Fitting an antibody Fv to RNA polymerase subunit Rpo5

This site on the DNA-directed RNA polymerase subunit Rpo5 poses a problem of mixed chemistry. Lysines and arginines lie among hydrophobic side chains and exposed loop backbone, so a binder must accommodate charge, cover nonpolar surface and supply hydrogen bonds all at once. Every structure and outcome here is computed, with binding judged from predicted complexes rather than measured.

Target: MTKKFNVLEHELVPDHILLTEEETQEVLKKYGITRGQLPKIKASDVVVKQIGAKPGDVIKIIRKSLTAGRAVAYRLVIE

Starting Fv: VH: QVQLVQSGGGLVKPGGSLRLSCAASGFTLSYGKMSWIRQAPGKGLEWVSDIETSSDAAEYADFVKGRLTISRDNVKNSMYLHMNSLRVEDTAVYYCARDDGIFDVWGQGTLVTVSA VL: EIVMTQSPGTLSLSPGETATLSCRASQMVFDGSLAWYQQRRGQAPRLLIYGASNRATDTPDRFRGSGSGTDFILTISRLEPEDFAVYYCQYGMVVPTTFGQGTKLEIK

Binder residues are marked VH or VL and numbered sequentially along each chain; unmarked residues belong to the target. Each mutant is made from, and compared with, the current lead, initially the starting Fv.

Predicted binding by VH Ile102→Asp + VL Gln27→Phe + VL Thr57→Leu falls far behind the current lead. No reliable pose emerges. VL Gln27 and VL Thr57 both hydrogen-bond to target backbone, which phenylalanine and leucine side chains cannot do, a plausible cost.

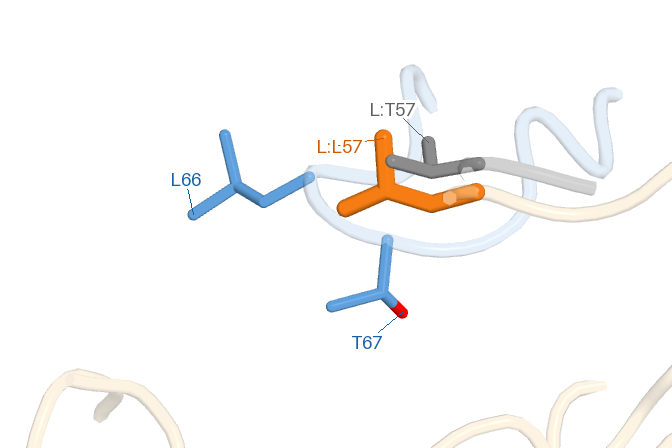
VL Thr57→Leu beside Leu66 and Thr67, with the old side chain gray, the new one orange and target residues blue. Throughout, dashed lines are the polar contacts of just the one model drawn; the text follows the consensus of the predictions, so the two can differ.

Versus the current lead, VL Gln27→Arg is expected to bind much more weakly. Glutamine hydrogen-bonds to the backbone of Tyr31 and Gly32, whereas arginine keeps only the Gly32 bond. This lone mutation suggests that the neutral amide fits the spot better than a longer, charged group.

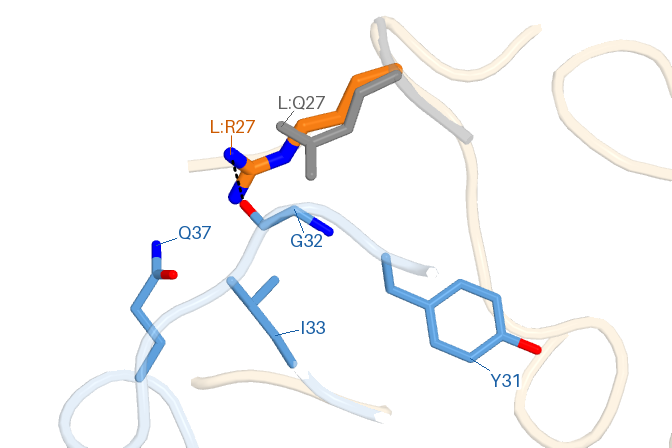
VL Gln27→Arg with Tyr31, Gly32, Ile33 and Gln37.

Modelling VH Ser55→Tyr + VH Asp100→Asn + VH Asp104→Ile suggests far poorer binding. The original residues hydrogen-bond to the Lys42 backbone, pair with Arg63 and hydrogen-bond to Ser65, respectively. The mutant's placement is uncertain, so we cannot say which change matters.

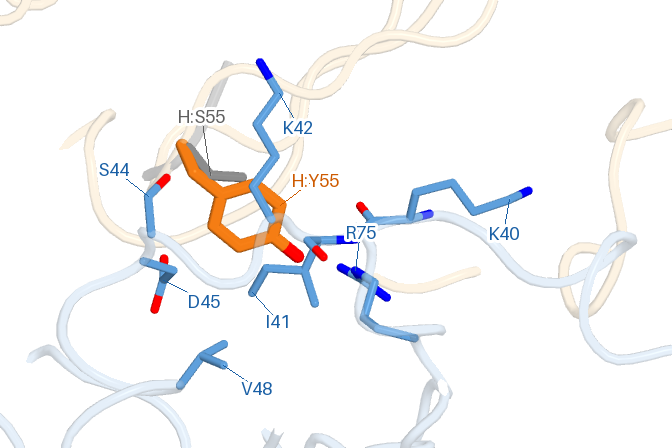
VH Ser55→Tyr, overlaid on the lead's pose, near Lys40, Lys42 and Asp45.

Frankly, VH Ser55→Arg + VL Met28→Leu + VL Val29→His looks like a big step backward in the prediction. The docking is unreliable. The VL residues only graze the target, while arginine would bring positive charge beside Lys42, possibly a poor match.

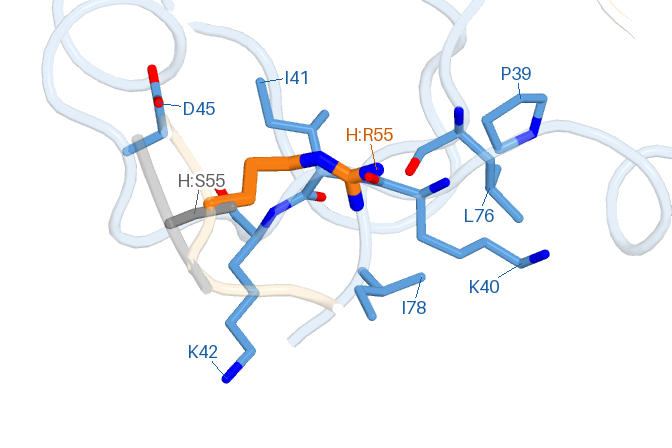
VH Ser55→Arg, overlaid on the lead's pose, near Lys40, Lys42 and Asp45.

Our calculations indicate that VH Tyr31→Lys + VH Ala57→Glu + VH Arg98→Pro strongly disfavors complex formation. The original residues rest on Val7 and Val13, touch Lys40 and hydrogen-bond to Ser65, respectively. No dependable structure results; proline might distort the base of CDR-H3.

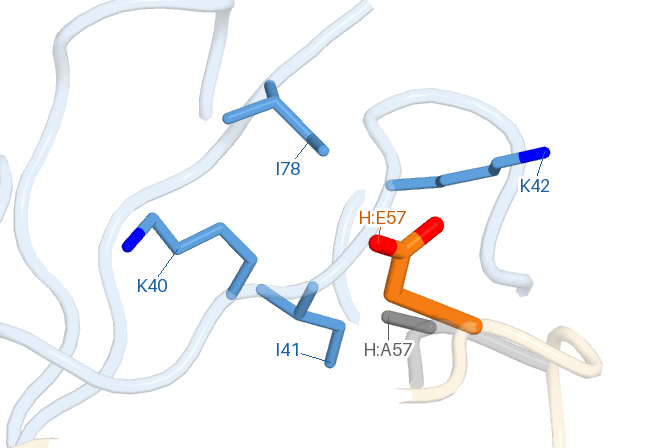
VH Ala57→Glu with Lys40, Ile41, Lys42 and Ile78.

Consider VH Ser54→Ala + VH Ser55→Ile + VH Asp100→Tyr. Predicted affinity drops sharply. Both CDR-H2 hydroxyls go, from residues that hydrogen-bond to Asp45 and the Lys42 backbone, as does the salt bridge to Arg63. Without a trustworthy pose, these losses cannot be weighed separately.

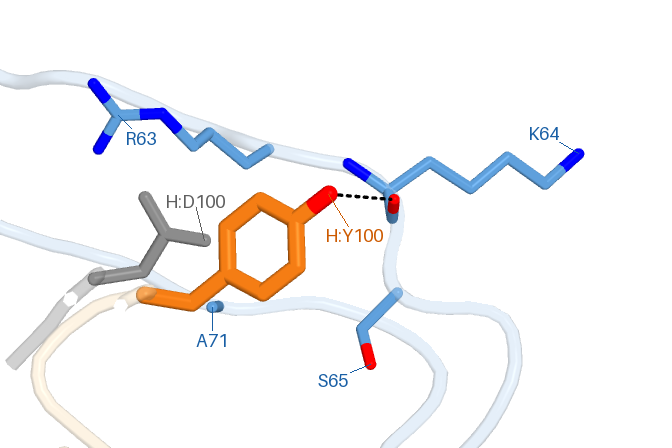
VH Asp100→Tyr with Arg63, Ser65 and Ala71.

Computed binding by VH Asp104→Val + VL Tyr50→Trp + VL Val94→Leu trails the current lead badly. The model finds no convincing arrangement. Valine cannot replace the aspartate's hydrogen bond to Ser65, and the larger VL side chains may fit poorly against Ala68 and Ile33.

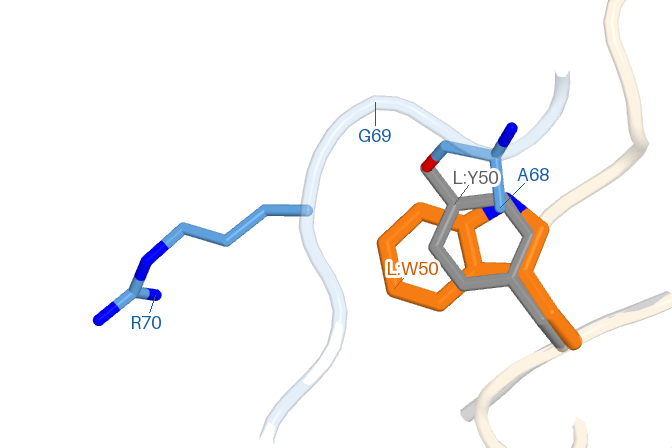
VL Tyr50→Trp with Ala68, Gly69 and Arg70.

Against the current lead, VH Ser54→Ala + VH Asp99→Asn + VH Gly101→Leu + VL Phe30→Trp is predicted to be a far weaker binder. Its pose is unresolved. The hydroxyl serving Asp45 is removed again, and a larger ring must fit where VL Phe30 meets Tyr31, Val72 and Tyr74; either could hurt.

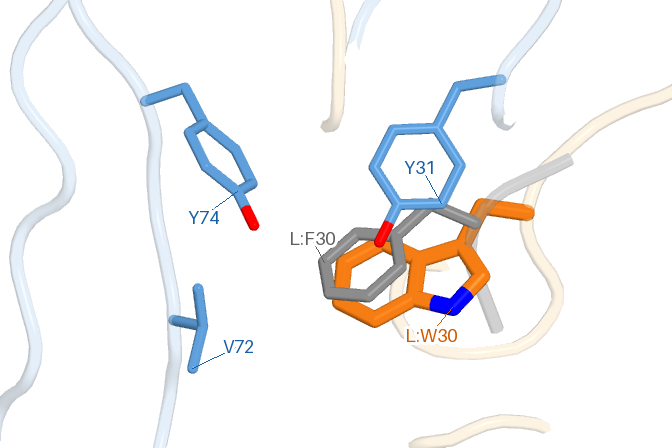
VL Phe30→Trp with Tyr31, Val72 and Tyr74.

Evaluating VH Tyr31→Trp + VH Glu52→Arg + VH Ser55→Tyr + VH Gly101→Leu points to much poorer predicted binding. VH Trp31 still covers Val7 and Val13, VH Tyr55 keeps the Lys42 backbone bond, and VH Leu101 adds packing from Ile61 to Ala73. However, VH Arg52, though paired with Asp45, puts positive charge near Arg75, the glutamate's former partner. The VH Glu59 salt bridge to Lys40 also disappears. The electrostatic cost may outweigh the extra packing.

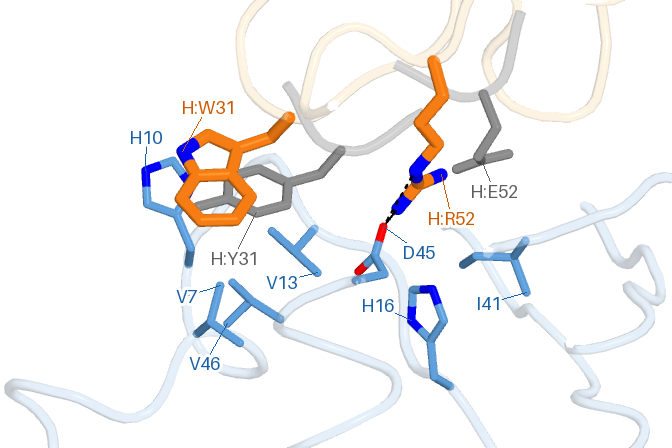
VH Tyr31→Trp + VH Glu52→Arg with Val7, Val13, Ile41 and Asp45.

As modelled, VH Asp100→Tyr + VL Thr57→Tyr + VL Val94→Ser looks like a major setback. It yields no secure pose. Besides giving up the Arg63 salt bridge, it replaces the threonine bonded to the backbone of Leu66 and Thr67 and puts a polar group where valine meets Ile33.

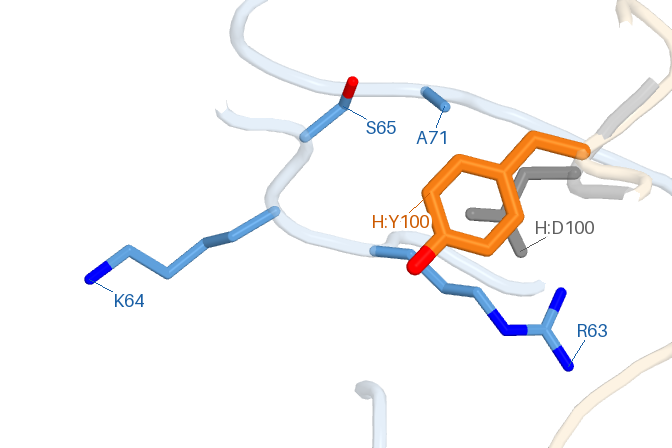
VH Asp100→Tyr with Arg63, Lys64, Ser65 and Ala71.

The calculations indicate that VH Ala57→Val favors complex formation. Alanine touches only Lys40, while valine also reaches Lys42. Lysine has a long hydrocarbon stem, so a modestly larger nonpolar residue probably gains by covering it. Nearby, VH Glu52 loses its salt bridge to Arg75, while VH Lys33 no longer brings its charge close to that arginine. This mutant becomes the current lead.

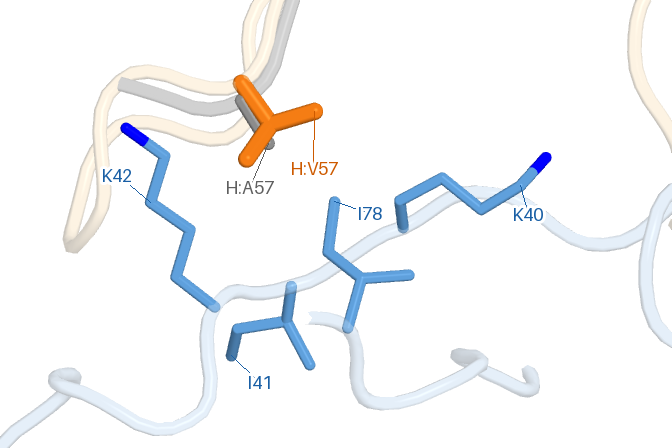
VH Ala57→Val with Lys40, Ile41, Lys42 and Ile78.

Take VH Val57→Glu + VL Phe30→Pro + VL Val94→Leu. Expected affinity is greatly lowered, and no pose is credible. Glutamate might seem suited to Lys40 and Lys42, but it replaces useful nonpolar packing, while proline removes the ring lying against Tyr31, Val72 and Tyr74.

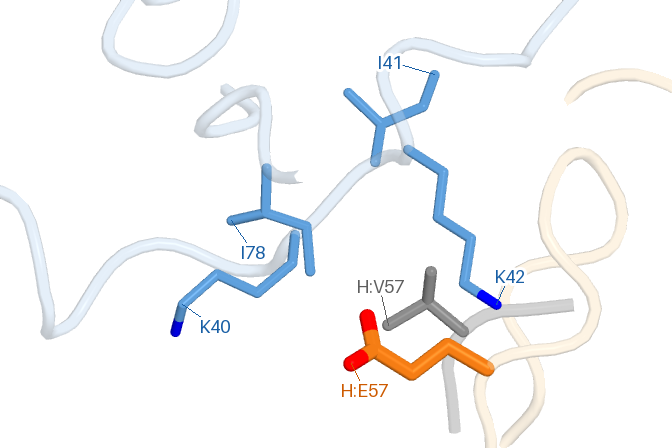
VH Val57→Glu with Lys40, Ile41, Lys42 and Ile78.

Predicted binding by VH Val57→Ile + VL Asp31→Glu + VL Met93→Phe + VL Val94→Leu lags far behind the current lead. Isoleucine extends to Ile41 and Ile78, VL Glu31 makes no stable contact, and the enlarged CDR-L3 residues keep their partners. Elsewhere, VL Gln27 loses its bond to Tyr31, and VH Asp104 its packing on Thr67. The added bulk may shift the interface, although the contacts hardly explain so large a fall.

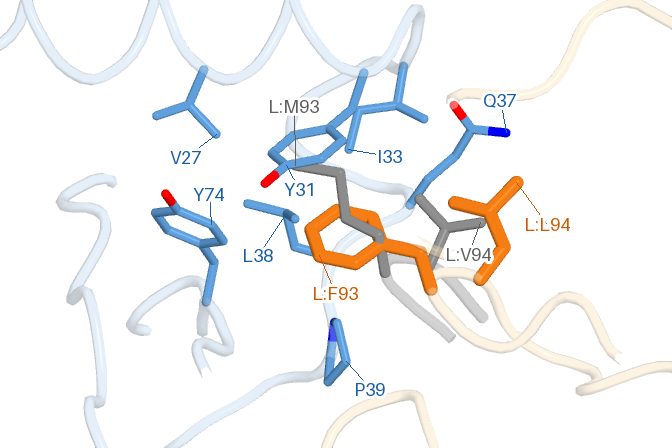
VL Met93→Phe + VL Val94→Leu with Tyr31, Ile33, Gln37 and Tyr74.

Compared with the current lead, VH Ser30→Thr + VH Asp100→Tyr + VL Val29→Ala + VL Asp31→Glu is predicted to bind more strongly. VH Tyr100 gives up the salt bridge but lies against Arg63, Ser65 and Ala71, and VL Met28 now packs against Tyr31. The other mutated residues make little or no contact. Aromatic packing on arginine is a plausible benefit, but the tyrosine is not tested alone and also appears in earlier mutants that fare badly. The whole set carries forward.

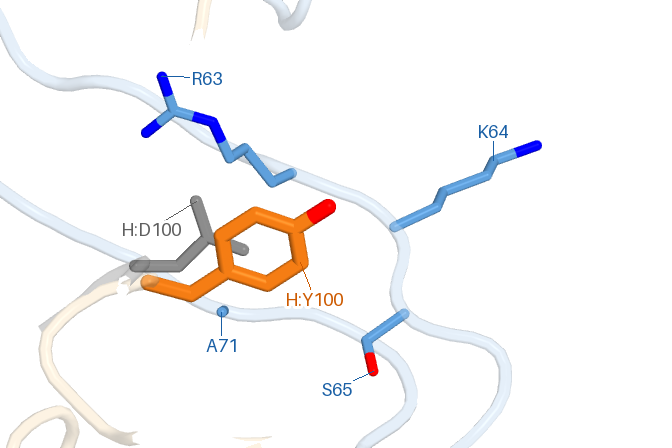
VH Asp100→Tyr with Arg63, Ser65 and Ala71.

Modelling VH Tyr100→His + VL Phe30→Tyr + VL Tyr50→Arg + VL Ala56→Arg suggests poorer binding. Histidine hydrogen-bonds to Arg63 but leaves Ser65, which also loses its bond to VH Asp104. VL Tyr30 keeps the same neighbors, and VL Arg50 adds a bond to the Arg70 backbone, while VL Arg56 only brushes Thr67, where alanine sat snugly. A loosened hold on this loop may explain the decline.

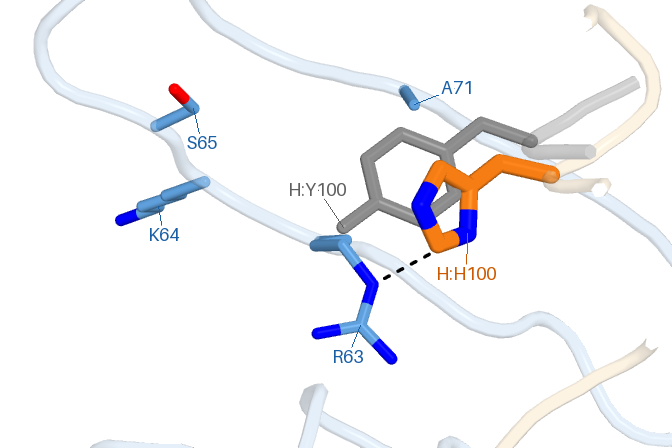
VH Tyr100→His with Arg63, Ser65 and Ala71.

Frankly, VH Tyr31→Ser + VH Ala58→Thr + VL Tyr50→Asn looks like an improvement in the prediction. VL Asn50 keeps the Ala68 contacts and adds a hydrogen bond to the Arg70 backbone, though arginine made that bond too in a weaker-ranked mutant. VH Ser31 surrenders the packing on Val7, Val13 and Val47 and the backbone bond to Arg63, and VH Thr58 has no lasting contact. The contacts therefore explain the gain only partly. All three mutations are kept.

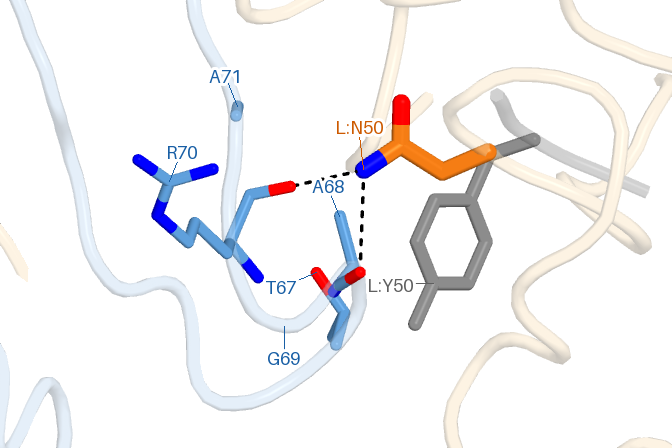
VL Tyr50→Asn with Thr67, Ala68 and Arg70.

This last mutant is the best overall, with a confidently modelled interface and predicted binding far better than the start. It carries VH Ser30→Thr + VH Tyr31→Ser + VH Ala57→Val + VH Ala58→Thr + VH Asp100→Tyr + VL Val29→Ala + VL Asp31→Glu + VL Tyr50→Asn.

Final Fv: VH: QVQLVQSGGGLVKPGGSLRLSCAASGFTLTSGKMSWIRQAPGKGLEWVSDIETSSDVTEYADFVKGRLTISRDNVKNSMYLHMNSLRVEDTAVYYCARDYGIFDVWGQGTLVTVSA VL: EIVMTQSPGTLSLSPGETATLSCRASQMAFEGSLAWYQQRRGQAPRLLINGASNRATDTPDRFRGSGSGTDFILTISRLEPEDFAVYYCQYGMVVPTTFGQGTKLEIK

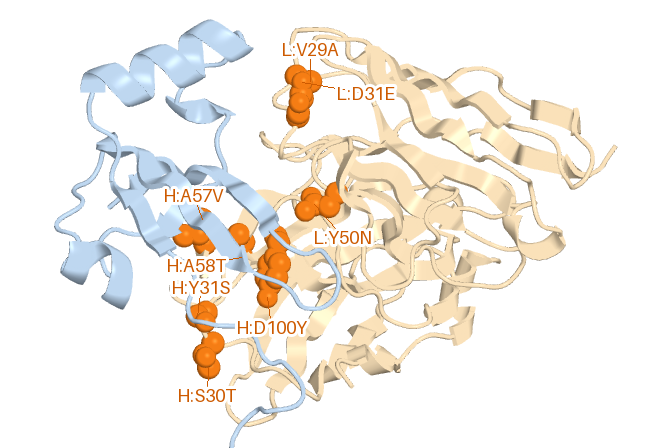
The whole final complex, with the target pale blue, the binder pale orange and side chains that differ from the start as orange spheres.

Around Lys40 to Asp45, the predictions favor a compact hydrophobe at VH 57, serines at VH 54 and VH 55 for hydrogen bonding, and VH Glu59 paired with Lys40. Along Arg63 to Ala71, they favor a combination of aromatic packing from VH Tyr100 and hydrogen bonds from VH Asp104, VL Asn50 and VL Thr57. Around Tyr31, Ile33 and Tyr74, they favor nonpolar cover from VL Phe30, VL Met93 and VL Val94, with the amide of VL Gln27 bonding to backbone.

Only the preferences for valine over alanine at VH 57 and glutamine over arginine at VL 27 rest on single mutations. More tentatively, the predictions argue against new positive charge near the target's lysines and arginines, extra bulk in CDR-L3, and nonpolar replacements for the polar residues that grip its loops.